Nanobody recognition of a Campylobacter periplasmic protein

The target is a periplasmic protein from Campylobacter.

Target sequence: MRKILIFCALGALALGAQNACEEYVKQSKIYLNELYETKSKQLKDDPQAFRLFELKFSELQKAQEGQAALIIQSGDEKFCERESAKIKSMLDEMRAEKAQK

Starting nanobody sequence: EVQLVESGGGVVQPGGSLRLSCAASGFTISNYNLYWYRQAAGIERELIASILSDGSTSYVDSVKGRFTISRDNSENTMYLQMNSLRAEDTGLYYCAKAPGGLPFLPPSLLDILIVWGQGTLVTVSS

Folding the sequences together gives this model.
């Protein structure tokens, strides 16, 4: 029953994202990877700091994966839509800056 | 290539003023929460001032009324105006950009994603 209602609510959204919170989780993973790349460049000349960063980033990825199901189950579509829009705007900015070169 | 570059540090007498600049590249500063931190010798970095994406500001008690954080979006630059400087204000000053959009993640893990500048040294001595 709940999954049938999700299909009715998706409209023109991407087929891989069944509701607003699935889209938010998807976009947050992409954004987290872009943040990894940014921080890696800052740390490129400090191997000890970079090694510590990678260890802690692995923990951060695990925490995101652990939260993903809870976020989707929450069904808080208004919150997820708002946060997904923030991430998309931040991603667009990061990509535009890279392409400017 | 997200970067933050601080400038404007120097040697000043007690009661003097300095204006620090934080030039940002690779992102639009008005979209993010930005911070000034300082680090005295042998002490951890401490947050002293913040400017949120909505323009709201906050300060720790030790700098309230003396320091003012601001930004100029057309120059993509954040500033820290420091007045009535004291010897205890001596330290290395960093600007910092926090990530946004990840409210479900523990703040203690998110701090590894803060982007820091290289710092600018402020020395207050007579």
């Amino acid at each position: 029953m709940r999954k049938i209602l999700i299909f009715c609510a998706l409209g023109a959204l991407a087929l891989g994202a069944q509701n607003a919170c699935e889209e938010y989780v998807k976009q947050s993973k992409i954004y987290l990877n872009e943040l990894y790349e940014t921080k890696s460049k800052q740390l490129k000349d400090d191997p000890q700091a970079f090694r510590l960063f990678e260890l802690k980033f692995s923990e951060l990825q695990k925490a995101q994966e652990g939260q993903a199901a809870l976020i989707i189950q929450s069904g808080d579509e208004k919150f997820c839509e708002r946060e997904s829009a923030k991430i998309k705007s931040m991603l667009d900015e990061m990509r535009a800056e890279k392409a400017q070169k | 290539e997200v970067q933050l570059v601080e400038s404007g540090g120097g040697v000043v007498q007690p009661g003097g003023s300095l204006r620090l600049s934080c030039a940002a590249s690779g992102f639009t500063i008005s979209n993010y929460n930005l911070y000034w931190y300082r680090q005295a010798a042998g002490i951890e970095r401490e947050l002293i001032a913040s400017i949120l994406s909505d323009g709201s500001t906050s300060y720790v008690d030790s700098v309230k009324g003396r320091f003012t954080i601001s930004r100029d979006n057309s120059e993509n630059t954040m500033y820290l105006q420091m007045n009535s400087l004291r010897a205890e204000d001596t330290g290395l000053y960093y600007c910092a950009k926090a990530p946004g959009g990840l409210p479900f993640l523990p703040p203690s893990l998110l701090d590894i994603l803060i982007v820091w500048g290289q710092g600018t040294l402020v020395t207050v001595s007579s």

All structures and changes in binding described here are computed, not measured.

1. The nanobody swaps P99F and V115Y, both in CDR3, are together predicted to weaken binding greatly. In the starting design, P99 rests against target L35, while V115 only grazes target T38, K39 and Q42. The variant cannot be placed reliably on the target, so contacts offer no explanation, though losing the proline may alter the loop's shape. The starting design is kept.

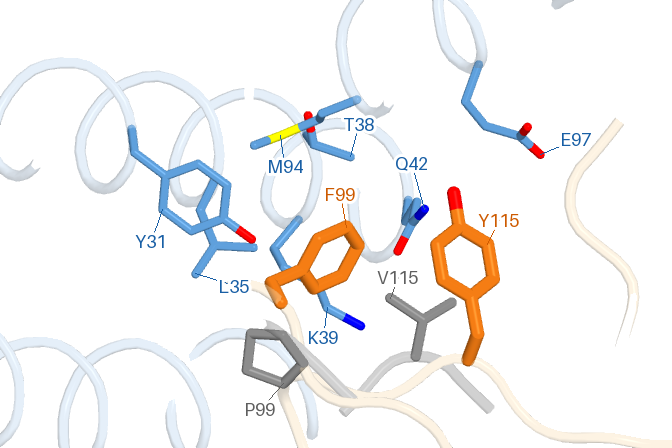
P99F and V115Y near target L35, T38, K39 and Q42, with old side chains in gray, new ones in orange and target residues in blue. In every panel, a dashed line is a polar contact in that particular model; the text follows the consensus of the predictions, so the two can differ.

2. Pairing Y32M in CDR1 with P103W in CDR3 is expected to reduce affinity sharply. Binder Y32 originally lies against target M90 and hydrogen-bonds to E93, and binder P103 meets target F79 and E83. No dependable binding mode emerges for the variant. Methionine lacks the tyrosine hydroxyl and tryptophan is much larger than proline, so either could be responsible, and neither is retained.

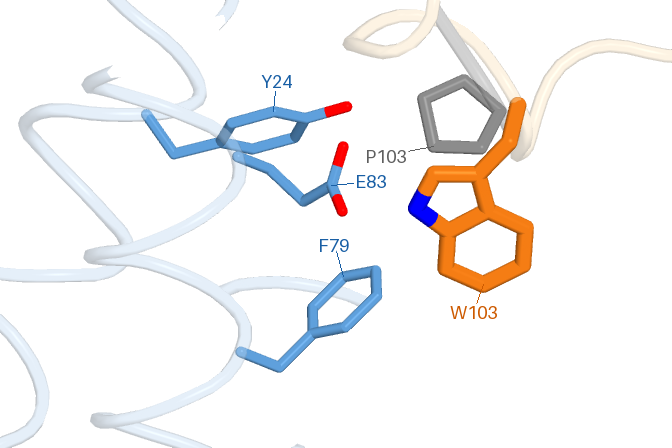
P103W beside target Y24, F79 and E83.

3. Y32G with G100N is predicted to be very harmful to binding. The first swap removes the side chain that reaches target M90 and E93. The second replaces a glycine whose backbone hydrogen-bonds to target Y31, perhaps restricting how CDR3 can bend. The variant's position on the target is uncertain, and the starting design stands.

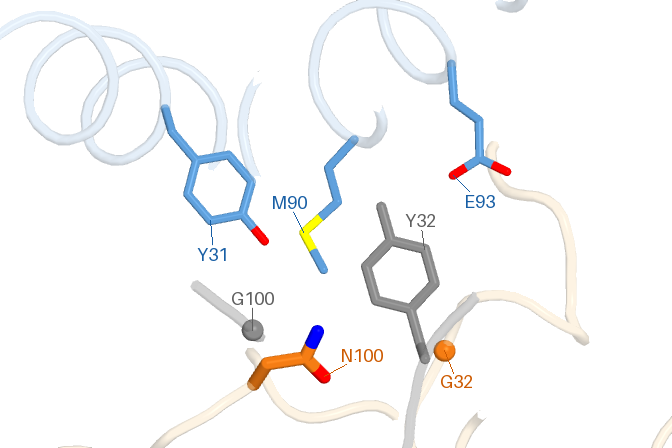
G100N and Y32G, laid onto the earlier design's pose, near target Y31, M90 and E93.

4. The combination of F27H and I112F is predicted to strengthen binding greatly. Binder H27 settles against target E93, which the phenylalanine only brushed, and a polar ring may suit that acidic neighbor. Binder F112 occupies the same largely hydrophobic patch as the isoleucine did, formed by target F53, K56, F57 and L60. This variant alone cannot separate the two effects. It becomes the best design so far.

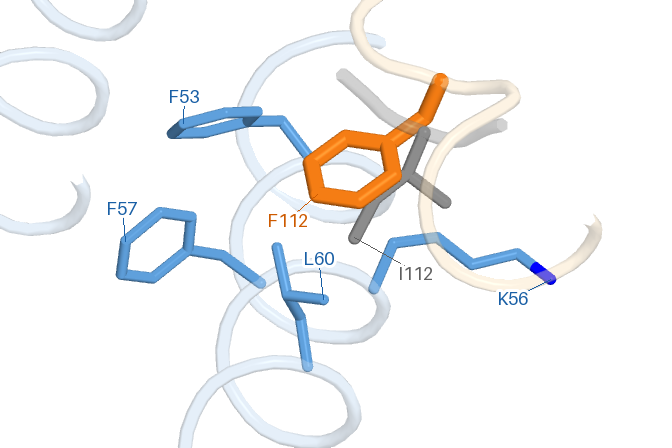
I112F among target F53, K56, F57 and L60.

5. Together, N31D, G100R, L102V and F104N are expected to reduce affinity severely. Beforehand, binder N31 hydrogen-bonds to target S89, G100 skims target I87 and M90, L102 touches target I87, and F104 sits among target Y24, Q64, Q67 and I71. Reduced hydrophobic surface or crowding by arginine could matter, but there is no trustworthy model of the complex to show which. All four swaps are dropped.

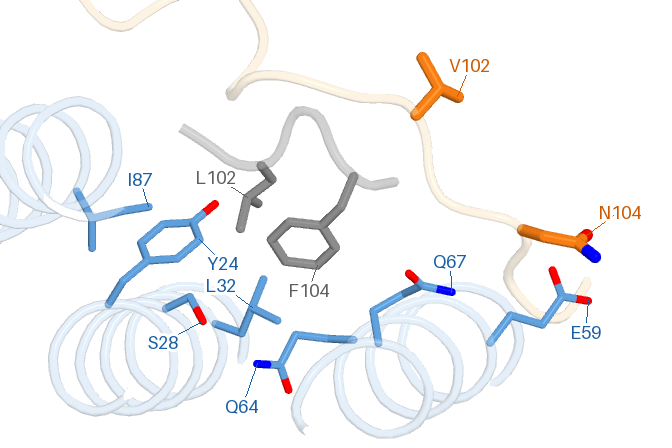
L102V and F104N, superimposed on the earlier design's pose, near target Y24, Q64, Q67 and I87.

6. A variant carrying H27F, P103W, L105I and L110I is predicted to bind far more weakly and is set aside. Binder F27 retains only a glancing contact with target E93. W103 gives up the proline's place against target F79 and E83 and scarcely reaches Q67. Both binder leucines lay against target L60, whereas neither isoleucine keeps a steady contact, which suggests that hydrophobicity alone does not hold this loop in place.

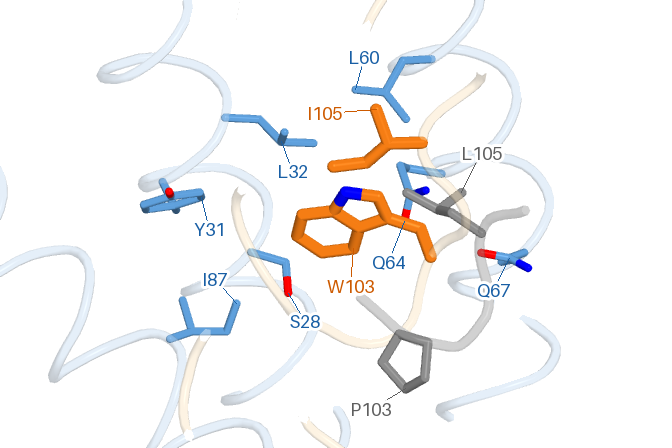
P103W and L105I with target L60, Q64 and Q67.

7. The single swap F112I is expected to enhance affinity. Isoleucine still meets target F53, K56 and F57, though it loses L60. Elsewhere, binder L102 moves to target L32, and binder P103 leaves target F79 and E83 for Y24 and S28, so the benefit may come from a reseating of CDR3. This is now the best design so far. It differs from the start only by F27H, which points to histidine as the source of the gain in variant 4.

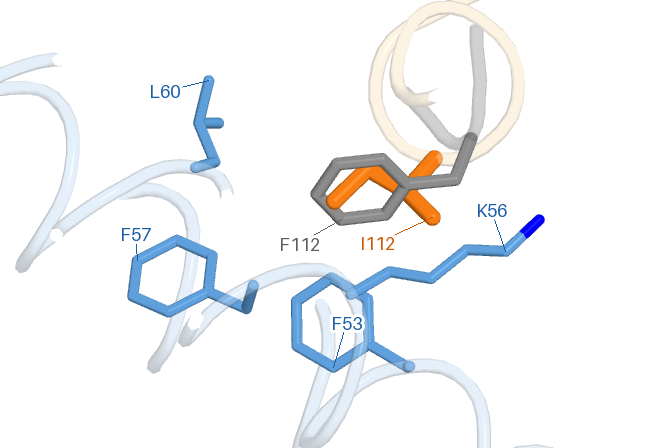
F112I beside target F53, K56, F57 and L60.

8. T28N in CDR1 and S53V in CDR2 are jointly predicted to be very harmful to binding. Binder N28 keeps the backbone hydrogen bond to target E93 but loses the one made by threonine's side chain. Binder V53 still touches target K86 but cannot hydrogen-bond to it as serine did. Either loss may contribute, and neither swap is carried forward.

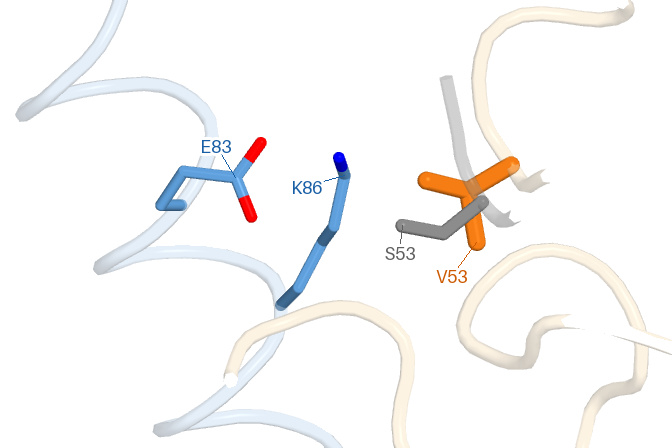
S53V next to target E83 and K86.

9. On its own, P106W is predicted to weaken binding greatly. Both proline and tryptophan contact target A63, but other parts of the interface shift: binder T28 loses its backbone hydrogen bond to target E93, L102 leaves target L32, and P103 leaves target Y24. The compact, rigid proline probably helps set the loop's shape, and it stays.

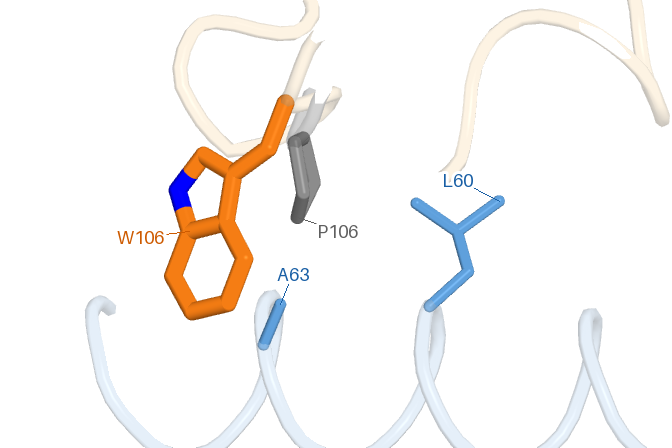
P106W near target L60 and A63.

10. S53D alone is expected to reduce affinity. The aspartate trades serine's hydrogen bond to target K86 for a salt bridge, but it also brings a negative charge close to target E83. Binder Y32 meanwhile loses its hydrogen bond to target E93. The repulsion and rearrangement may outweigh the ion pair in this setting, and the best design so far is unchanged.

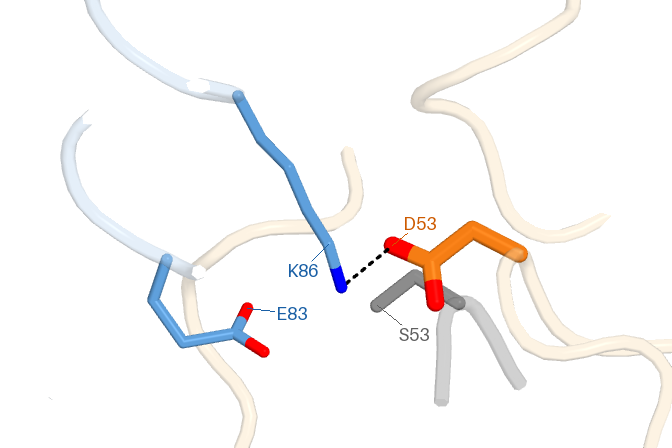
S53D with target E83 and K86.

11. The set H27F, T28V, S53D and L105V is predicted to be helpful to binding, and it becomes the best design so far. Binder F27 stays against target E93, to which V28 keeps the backbone hydrogen bond. Binder V105 sits more firmly on target L60 than leucine did, and I112 regains that contact. D53 has the same charged neighbors as in variant 10, but binder Y32 now keeps its hydrogen bond. No single swap can take the credit, and the others may either accommodate the aspartate or offset its cost.

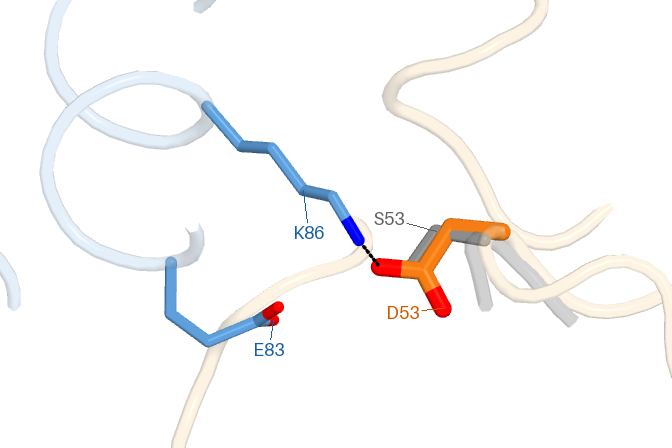
S53D in the four-swap variant, beside target E83 and K86.

12. With Y32L, P99A, P103L and P106I, predicted affinity falls steeply. Leucine cannot supply binder Y32's hydrogen bond to target E93. Of the prolines being replaced, P99 lies against target Y31 and M90, P103 nestles among target Y24, S28, Q64, Q67 and I71, and P106 meets target A63. Removing them plausibly loosens CDR3, although the variant yields no reliable bound structure. It is discarded.

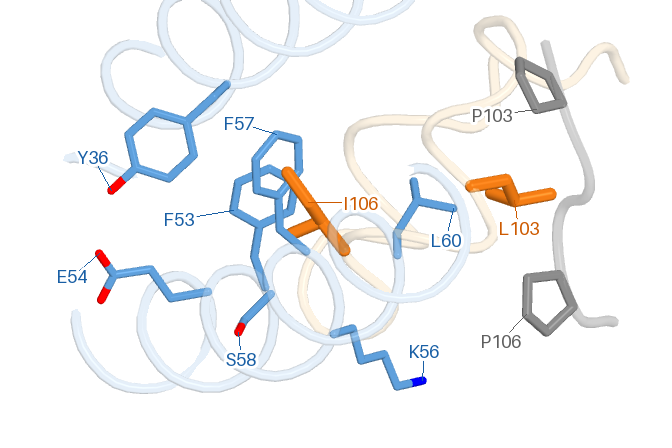
P103L and P106I, overlaid on the earlier design's pose, with target F53, K56, F57 and L60.

13. I112F, now made alone, is predicted to weaken binding. The phenylalanine keeps target F53 but leaves K56, F57 and L60 for L43, A49 and L52, and its backbone hydrogen-bonds to target K39. Binder P99 also loses touch with target M90. As in variant 7, isoleucine appears to fit this patch better than the larger ring, and it is retained.

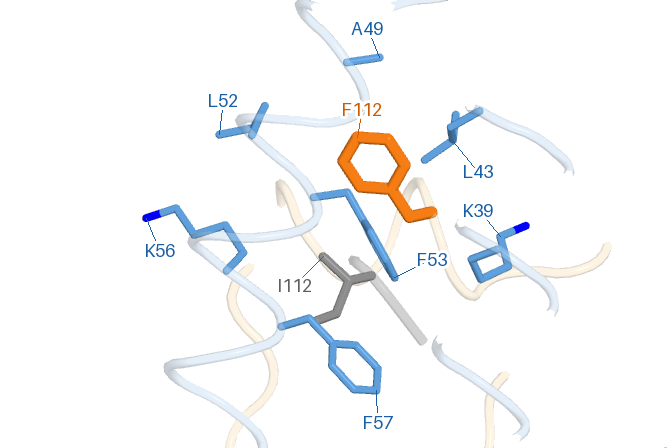
I112F among target K39, L43, A49, L52 and F53.

14. N31F combined with I112L is expected to reduce affinity greatly. Binder F31 still touches target K86 and S89 but loses asparagine's hydrogen bond to S89 and its contact with M90. Binder L112 reaches target F53 and K56 but no longer F57 or L60. Either the missing polar group or the altered branching could be at fault, and both swaps are dropped.

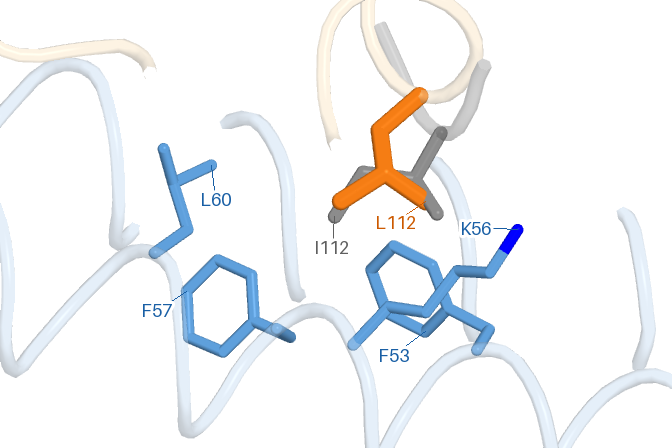
I112L with target F53, K56, F57 and L60.

15. The pair Y32F and D111Y is predicted to be very harmful to binding. Binder F32 remains against target M90 but has no hydroxyl to offer E93. Binder Y111 only grazes target K56, with which aspartate formed a salt bridge. Losing these polar interactions is a likely cause, though their separate contributions are unknown. The best design so far stands.

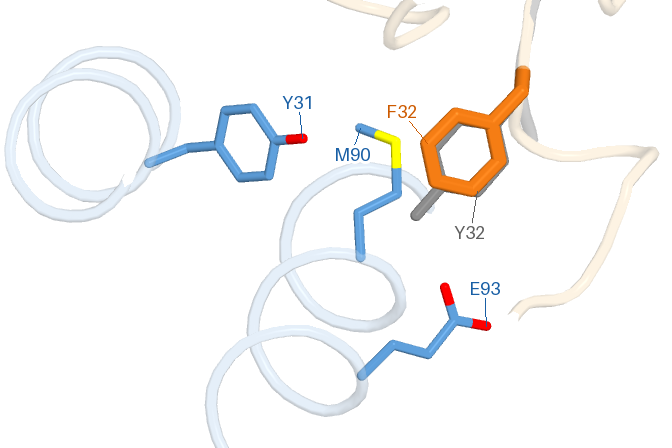
Y32F near target Y31, M90 and E93.

16. Introducing N33D, G101L, P103W and L109D is predicted to weaken binding severely. Binder N33 has no lasting target contact to lose, but the backbones of G101 and P103 hydrogen-bond to target Y24 and Q64 respectively, and bulkier residues may disturb them. Binder L109 lies along target K56, E59 and L60, where aspartate would remove hydrophobic surface and could repel E59. Without a credible model of the complex these reasons remain tentative. The variant is not kept.

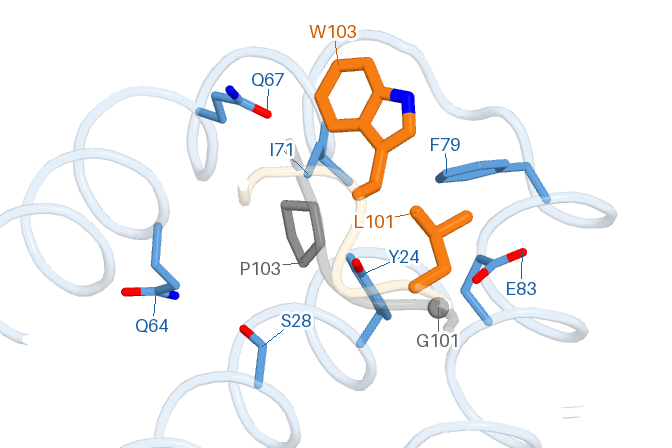
P103W and G101L with target Y24, S28, Q64, Q67 and I71.

The best design overall is variant 11, which is predicted to bind far more strongly than the starting nanobody. Because binder positions 27 and 112 return to their original residues, its net swaps are T28V, S53D and L105V.

Final nanobody sequence: EVQLVESGGGVVQPGGSLRLSCAASGFVISNYNLYWYRQAAGIERELIASILDDGSTSYVDSVKGRFTISRDNSENTMYLQMNSLRAEDTGLYYCAKAPGGLPFVPPSLLDILIVWGQGTLVTVSS

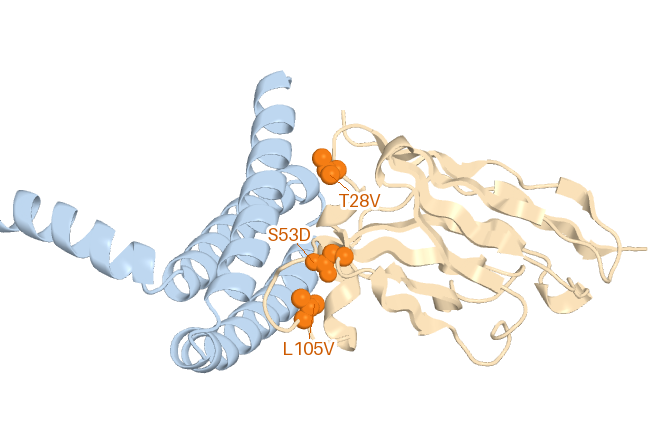
The whole final complex, with the target in pale blue, the binder in pale orange and the side chains that differ from the start as orange spheres.

The predictions favor a binder whose CDR3 lays mostly compact, nonpolar side chains along the target's helices. Binder V105, L109, I112 and L113 gather around target L60, and isoleucine is preferred to phenylalanine at 112. The favored loop also keeps prolines at 99, 103 and 106 and glycines at 100 and 101. Every variant that replaces one of these fares much worse, although only P106W is tested alone.

Around this nonpolar contact, the predictions favor matched polar partners: binder N31 for target S89, binder Y32 and the backbone of position 28 for target E93, and binder D111 for target K56. That evidence comes from combined swaps. Other preferences depend on context. Histidine at binder position 27 helps in the starting sequence, yet the best design has phenylalanine. Binder D53 pairs with target K86 but lies near E83, and it is unfavorable when introduced alone.

The changes to avoid, on these predictions, are bulky replacements for the CDR3 prolines and glycines, polar residues in place of the loop's hydrophobic contacts, and removal of the polar groups at binder positions 31, 32 and 111.